Mutating a minibinder against a CheW-like domain

The target was a CheW-like domain-containing protein from Sulfoacidibacillus.

Target sequence: MKVVIYRVGQNQYATPVESIQSIERMLPIRPVPGAAAHVLGVANLRGSVIAVSDLRKVLNVEEQAFTPESRLLISNGNGYVVDEALDIADCADDAWEHVGEQKVWQRGDQLIVWEDLQA

Starting binder sequence: SPSRRLSDEEVRNFLKVAGLLIQSMEAFPGKAGEAAPLLARMLRAVRERDAAEAWDSLGEILDVFPGQ

Predicted complex (target, then binder):
């Protein structure tokens, strides 16, 4: 299967490419105060409204300031902020190993964690 | 164009955003009276697939709540 590989904090994650509608540069975000802590707000993606979540909050990783390398992963009409989009790679279906509650892929010297953005 | 129609996906996205706005109204009950008729206006625009009105209503709702 093909996956998008991305970085959140110091960790690498992979999501099936068929779950990713697009990878975008950061957009202006209008806050929605009082929503769940991971929700940053809403953005206008080429005329389409999207809710934007901070994947660092979702994955319980330390917040960082956005940088020029920050990206939005668009999945199911939602935007997820990641610290960097790294690669699109082929992964054997049997490459994933269960370690506790997580699925991991050892790709050379890199450890990549399975992330289903909808779960 | 002044009358762009919302796609099915865009309708679903506005409905997700409406859920977030309800959370904002719950968090700021002193603002709910002002926000509620604007949310109703947005939901009507979404039902009618009126992109311009849906976006305008959303902007007005977001202006009701404290922001950055």
């Amino acid at each position: 299967m093909k996956v998008v590989i991305y970085r959140v904090g110091q960790n690498q994650y992979a999501t099936p490419v068929e779950s990713i509608q697009s990878i975008e540069r950061m957009l202006p975000i209008r806050p929605v105060p009082g929503a769940a802590a991971h929700v940053l707000g809403v953005a206008n993606l080429r005329g389409s409204v999207i809710a934007v979540s901070d994947l660092r909050k979702v994955l319980n990783v330390e917040e960082q300031a956005f940088t020029p390398e920050s990206r939005l992963l668009i999945s199911n009409g939602n935007g997820y902020v990641v610290d960097e989009a790294l690669d699109i790679a082929d992964c054997a279906d049997d490459a994933w190993e269960h370690v506790g509650e997580q699925k991991v892929w050892q790709r050379g010297d890199q450890l990549i964690v399975w992330e289903d953005l909808q779960a | 164009s002044p009358s762009r129609r919302l796609s099915d996906e865009e309708v679903r996205n506005f409905l997700k955003v409406a859920g977030l706005l309800i959370q904002s109204m719950e968090a700021f009950p002193g603002k709910a009276g002002e926000a509620a008729p604007l949310l109703a206006r947005m939901l009507r625009a979404v039902r009618e697939r009126d992109a311009a009105e849906a976006w305008d209503s959303l902007g007005e709702i977001l202006d009701v709540f404290p922001g950055q």

All structures and binding effects described here were computed, and none was measured.

The first candidate carried S24->L and G59->Y. In the starting binder, which served as the template, S24 on helix 1 hydrogen-bonded to the backbone of target P33, and G59 on helix 3 just brushed target R30. The predicted effect on binding was a large reduction. No reliable pose emerged, so I could only suspect that the branched leucine or the rigid tyrosine ring fitted poorly.

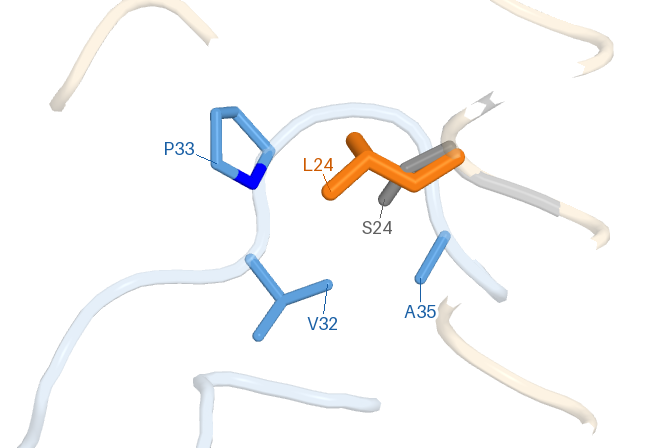
S24->L beside target V32, P33 and A35, with the old side chain in gray, the new one in orange and target residues in blue. Throughout, dashed lines are the polar contacts of just the one model drawn; the text goes by what most predictions agree on, which may be fewer bonds.

Next came F14->V and A27->Q, where F14 had rested on target V49 and A27 on target G34. The outcome was a severely destabilized complex in the prediction, with no dependable placement of the binder. Valine is shorter than phenylalanine and less comfortable in a helix, which may have cost the hydrophobic contact, though the glutamine could have contributed too.

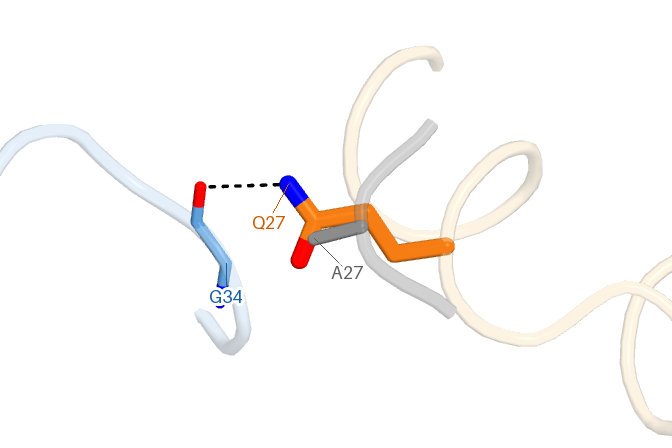
A27->Q beside target G34.

N13->H and Q23->Y changed residues that bonded to the target's main chain. N13 hydrogen-bonded to target V49 and lay against V49 and G77, while Q23 hydrogen-bonded to target A36 and lay against A35. If tested, this candidate would be expected to fall far behind the template. Its pose was uncertain. Backbone hydrogen bonds demand a particular reach and angle, which the rings probably could not reproduce.

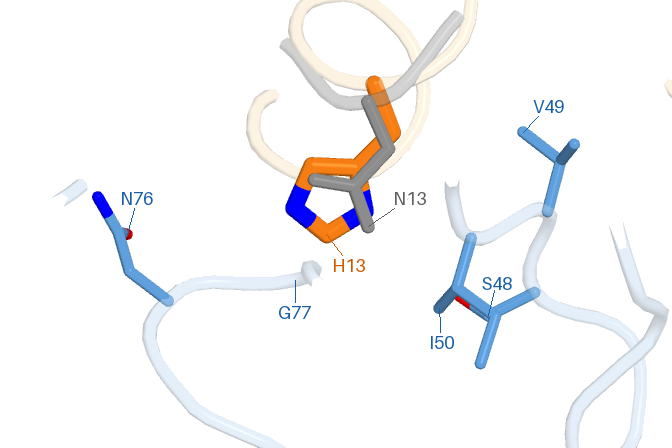
N13->H among target S48, V49, I50, N76 and G77.

K16->Q and S24->A replaced side chains that hydrogen-bonded to the backbone of target N76 and P33, respectively. The pair seemed to leave predicted affinity intact, and the template was kept. Q16 bonded to target N78 instead, and A24 made only glancing contact with target V32, P33 and G34. Apparently the serine's hydrogen bond was dispensable, unless the new glutamine bond made up for it.

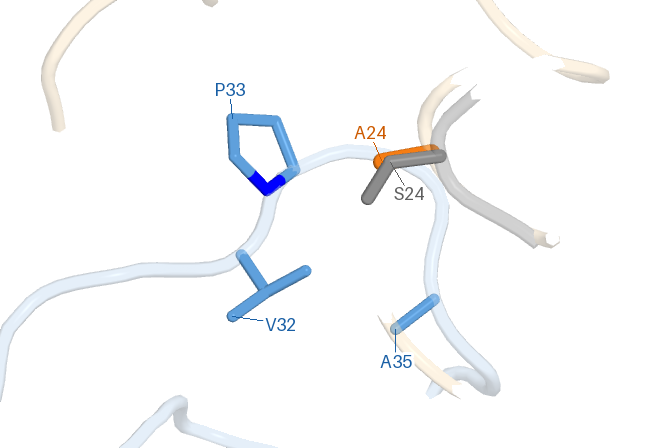
S24->A beside target V32, P33 and A35.

Another candidate combined F14->I, at the contact with target V49, and L62->Q, where the leucine lay against target R30. The computed verdict was strongly destabilizing, and no trustworthy pose was found. One mutation removed an aromatic ring and the other made a greasy side chain polar, so poorer hydrophobic packing at either site was a plausible cause.

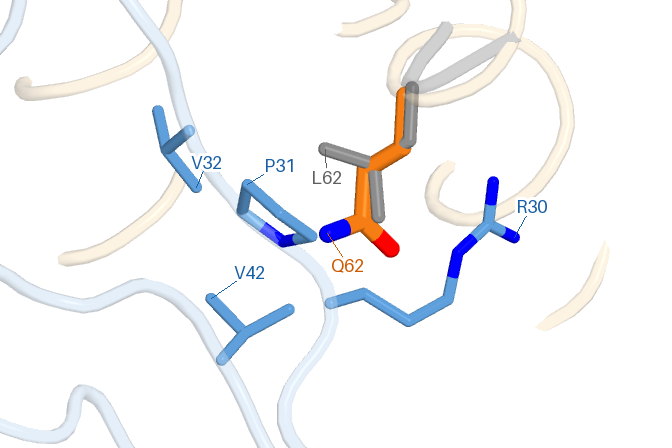
L62->Q, with the variant laid onto the earlier design's pose, near target R30, P31, V32 and V42.

L62->E and D63->Q both faced target R30, against which L62 packed and with which D63 formed a salt bridge. With these introduced, binding was predicted to weaken sharply. The binder could not be placed with confidence. A glutamate near an arginine looks attractive, but arginine also offers a nonpolar stem, and I suspected that leucine suited that surface better.

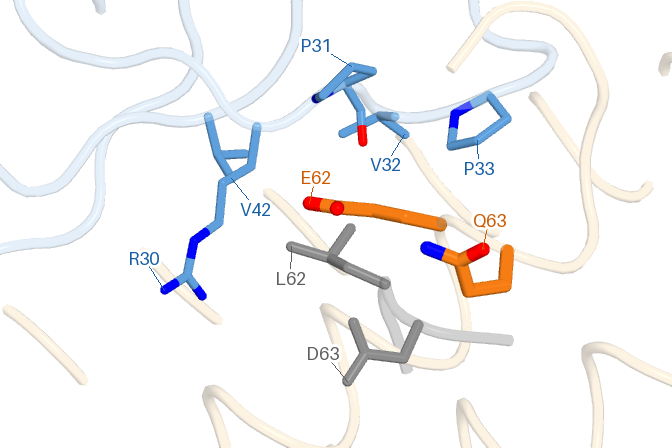
L62->E and D63->Q near target R30, P31, V32, P33 and V42.

K16->N and D63->N altered the hydrogen bond to the backbone of target N76 and the salt bridge to target R30. Judged against the template, the predicted effect was an improvement, and this candidate became the new template. N16 hydrogen-bonded to target N78, N63 held target R30 through a neutral hydrogen bond, and binder Q68 gained a bond to the same arginine. The rearranged polar contacts may have helped, although Q16 had also reached target N78 without a net benefit.

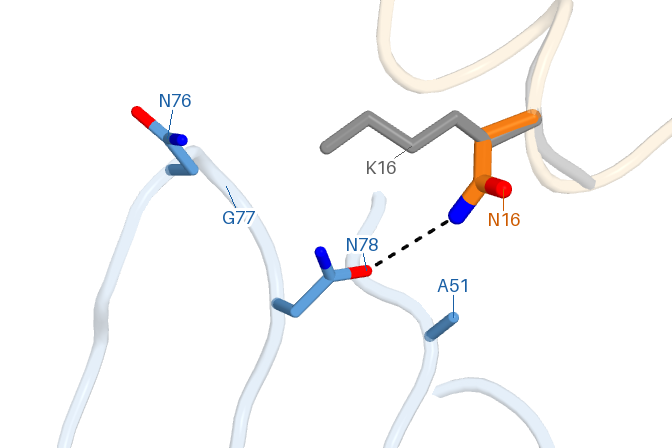
K16->N near target A51, N76, G77 and N78.

On that template, N13->M was paired with Q23->Y. The old amides had bonded to the backbone of target V49 and A36, with packing against target V49 and A35. The modelled outcome was a far less stable complex, lacking any well-defined pose. Methionine cannot supply asparagine's hydrogen bonding, but since both candidates that had changed N13 so far also carried Y23, the tyrosine was an equally good suspect.

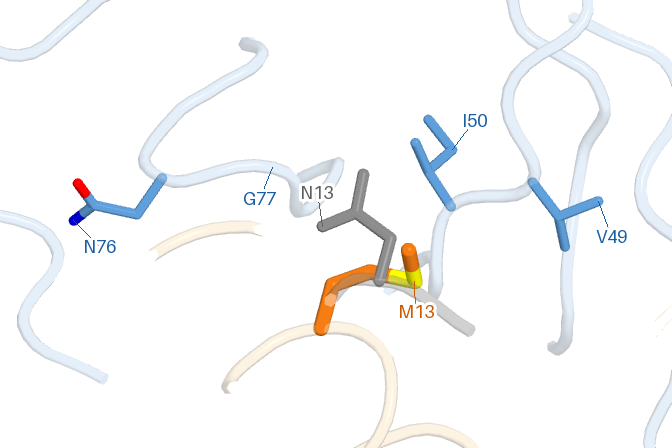
N13->M among target V49, I50, N76 and G77.

R4->P and N13->E followed. R4, in the binder's N-terminal loop, had hydrogen-bonded to the backbone of target G47, and N13 to that of target V49. In a test, this candidate would be expected to trail the template badly. P4 made no lasting contact, and E13 still leaned on target V49 but without the hydrogen bond. Binder E9, E10 and N16 also lost their bonds to target Q21, S48 and N78, respectively, suggesting that the disturbance had spread along helix 1.

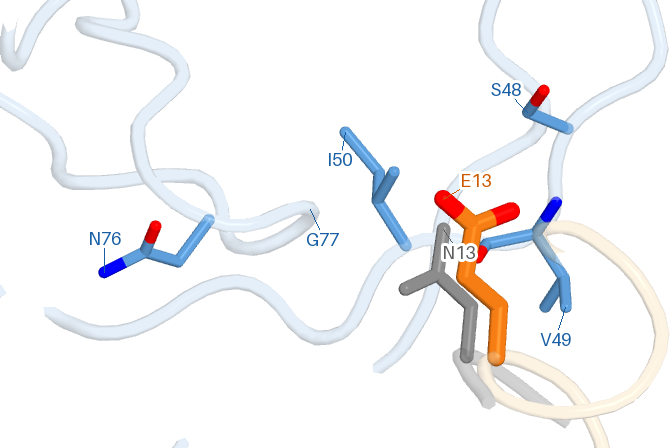
N13->E among target S48, V49, I50, N76 and G77.

E9->R reversed the charge of a residue hydrogen-bonded to target Q21, and P66->E replaced a loop proline that grazed target P33. Together they seemed to enhance predicted affinity, and both were carried forward. R9 only skimmed target Q21, and E66 only skimmed target R30. Elsewhere, binder L62 gained packing against target V42, while binder Q68 lost its bond to target R30. The benefit may have come from a small resettling of helix 3, since the new side chains' own contacts did not explain it.

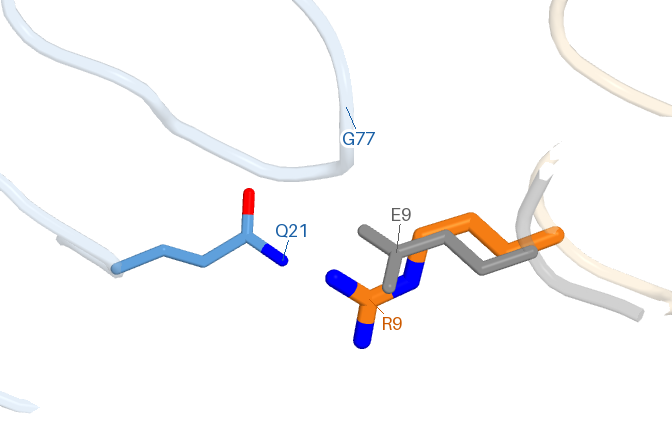
E9->R near target Q21 and G77.

V11->A changed a helix 1 residue with no persistent target contact, and G59->M changed the glycine at the edge of target R30. The computed verdict was neutral, so neither was kept. A11 stayed clear of the target, and M59 hardly engaged the arginine either. There seemed to be room for a flexible side chain at position 59, but little to gain from one.

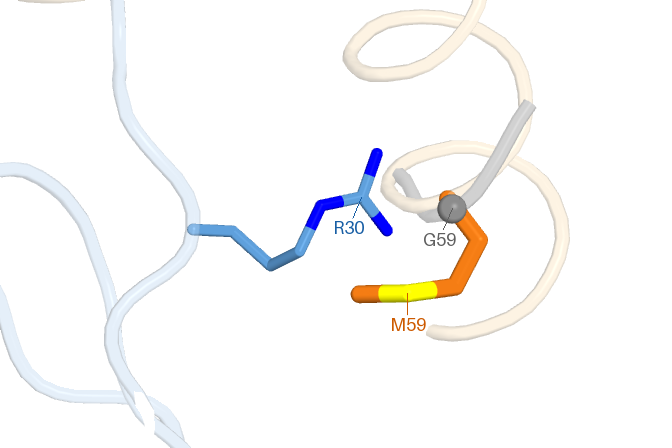
G59->M beside target R30.

A18->R and A32->K replaced alanines on helices 1 and 2, neither in regular contact with the target. With both introduced, binding was predicted to improve, and the candidate took over as template. The new side chains made no stable target contact either, although binder N13 gained a hydrogen bond to target S48. An effect on the binder's fold or overall charge was possible, but the contacts gave no direct explanation.

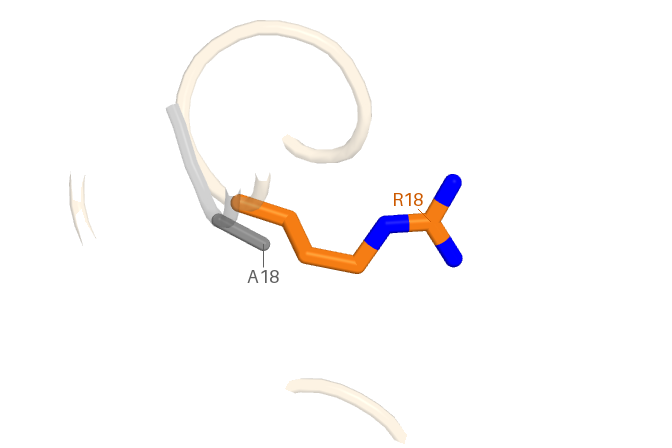
A18->R, with no target residue close enough to be drawn.

The next candidate carried R9->V, at the light contact with target Q21, and F28->I, where the loop phenylalanine sat on target P33. The predicted effect was a reduction in binding. V9 had no lasting target contact, and although I28 still met target P33, binder Q68 lost its contact there and binder Q23 let go of target A35 and A36. Aromatic rings pack well against proline, and this one may have helped to seat its neighbors on the target loop.

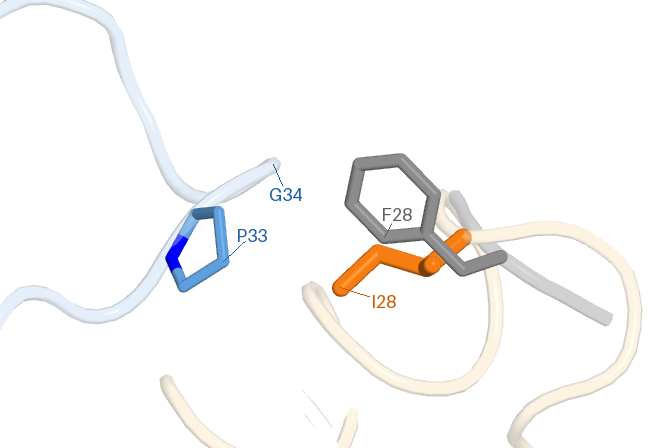
F28->I beside target P33 and G34.

S24->M and A27->H put larger side chains where S24 bonded to the backbone of target P33 and A27 touched target G34. Predicted affinity appeared unchanged, and the template stood. M24 traded the hydrogen bond for packing against target V32 and P33, and H27 stayed on target G34. Binder Q23 and F65 lost their packing against target A35 and P33, respectively, so gains and losses may have cancelled.

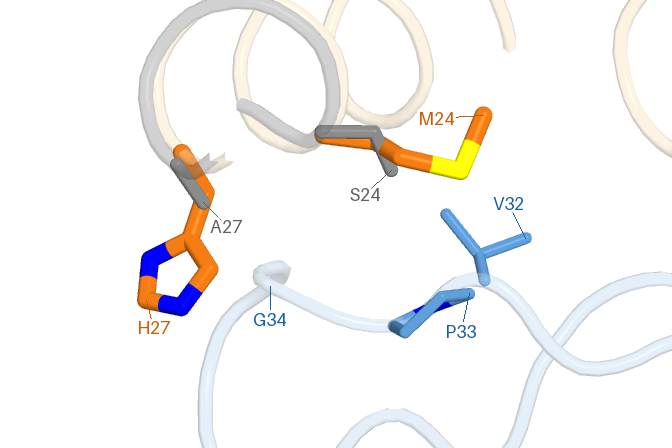
S24->M and A27->H beside target V32, P33 and G34.

F14->G and V17->L altered the hydrophobic face of helix 1, where both old residues touched target V49 and V17 also reached target V42. The outcome was a predicted destabilization of the complex. G14 scarcely met target V49, and L17 lay against target V49 and A51. Binder N13 lost its hold on target S48 and V49 and touched target G77 instead. New contacts from binder R4 to the backbone of target R46 and from binder R9 to target Q21 apparently could not offset the loosening around target V49.

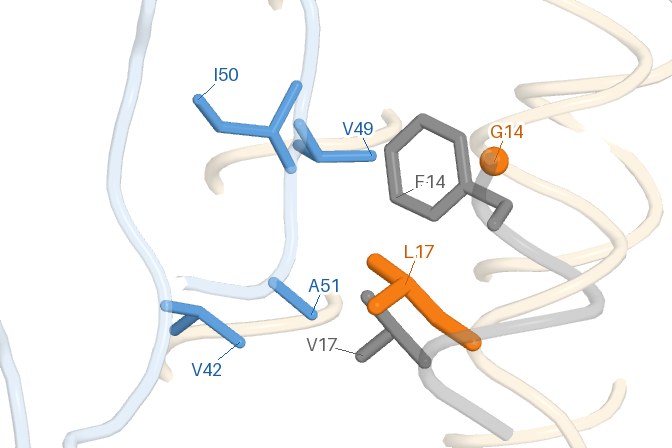
V17->L and F14->G near target V42, V49, I50 and A51.

N63->W and Q68->M replaced the asparagine hydrogen-bonded to target R30 and the terminal glutamine resting on target P33. If tested, the candidate would be expected to come out behind the template. M68 preserved the proline contact and binder N16 regained a bond to target N78, but W63 only brushed target R30. Losing the arginine's polar partner seemed the likelier cause.

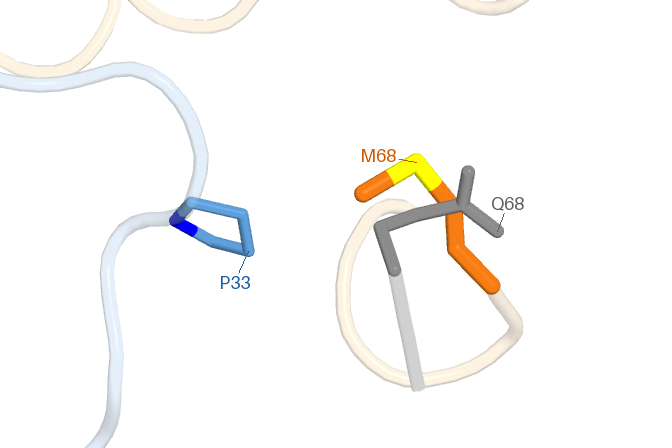
Q68->M beside target P33.

F28->Y added a hydroxyl to the ring on target P33, and N63->D restored the original aspartate at the hydrogen bond to target R30. The pair seemed to leave computed affinity where it was, and was not adopted. Y28 kept the proline contact, D63 re-formed the salt bridge, and binder N16 bonded to target N78. Barring compensation, either ring served at position 28, and the salt bridge offered no clear advantage over a neutral hydrogen bond.

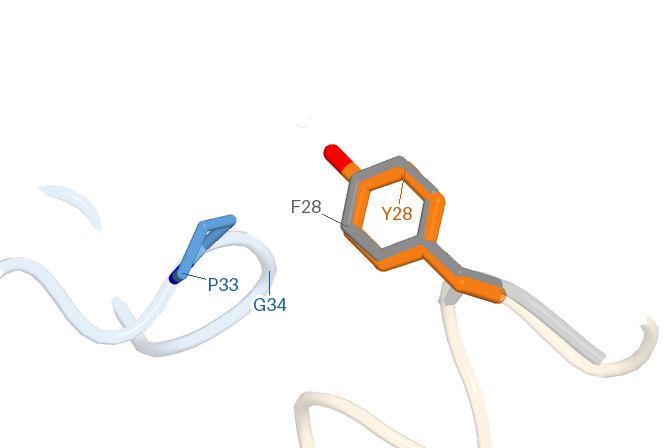
F28->Y beside target P33 and G34.

F28->E and W55->I each removed an aromatic side chain. F28 had covered target P33, while W55 on helix 3 spread across target N44, G47, S48 and V49 and hydrogen-bonded to the G47 backbone. The predicted verdict was heavily destabilizing. E28 hardly reached the proline, I55 merely grazed target G47 and V49, and binder N13 and V17 lost their packing on V49. Binder E10 replaced N13 in bonding to target S48, and binder L58 met target V49, but these probably fell well short of replacing the rings.

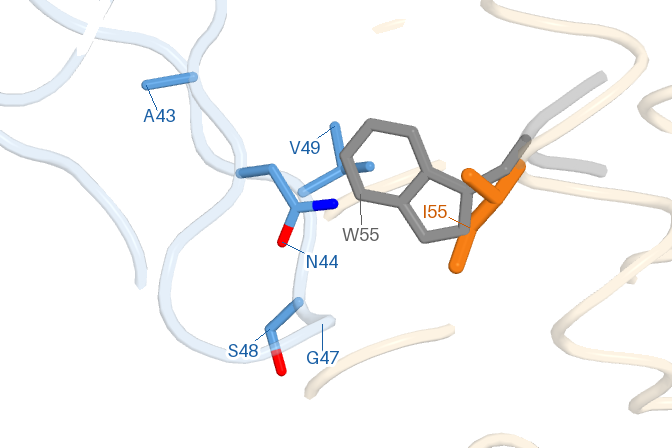
W55->I near target A43, N44, G47, S48 and V49.

R4->S shortened the residue bonded to the backbone of target G47, and F14->Y added a hydroxyl to the ring on target V49. With these introduced, binding was predicted to weaken. Y14 still lay on the valine, but S4 made no sustained contact, and binder W55 also lost its bond to target G47. Binder V17 came off target V49, and binder N13 touched target G77 while yielding target S48 to binder E10. The lost backbone bonds could have explained the decline, though either mutation might have been responsible.

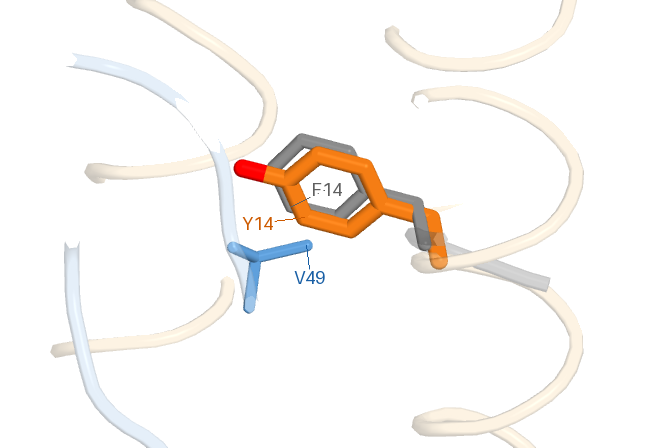
F14->Y beside target V49.

The best design overall was therefore the template carrying E9->R, K16->N, A18->R, A32->K, D63->N and P66->E. It was predicted to bind far better than the starting binder, with a confidently modelled interface.

Final binder sequence: SPSRRLSDREVRNFLNVRGLLIQSMEAFPGKKGEAAPLLARMLRAVRERDAAEAWDSLGEILNVFEGQ

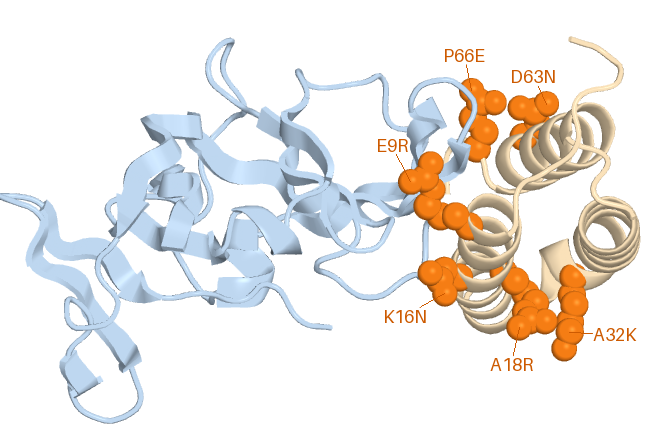
The whole final complex, with the target in pale blue, the binder in pale orange and side chains that differ from the start as orange spheres.

The predictions favored a binder that covered the target strand around V49 with hydrophobic side chains and hydrogen-bonded to the nearby backbone. On the binder, that meant a broad tryptophan at 55, phenylalanine at 14, a compact valine at 17, asparagine at 13 for target S48 and V49, and a long arginine at 4 to reach target G47. Binder L20, never mutated, added packing against target V39.

Along the target loop from R30 to A36, the predictions favored an aromatic ring at binder position 28 over target P33, glutamine at 23 for the backbone of target A36, leucine at 62 against target R30 and V42, and asparagine or aspartate at 63 as a short polar partner for that arginine. Binder positions 24, 27 and 59 accepted some substitutions without benefit.

The changes to avoid, by these predictions, were shrinking the interface aromatics, making position 62 polar, putting a bulky ring at 63 and replacing the backbone-binding residues at 4, 13 and 23. Because every candidate carried a pair of mutations, each of these assignments remained an inference. The predicted gains came from leaving the hydrophobic center alone while placing polar or charged side chains at its rim and beyond.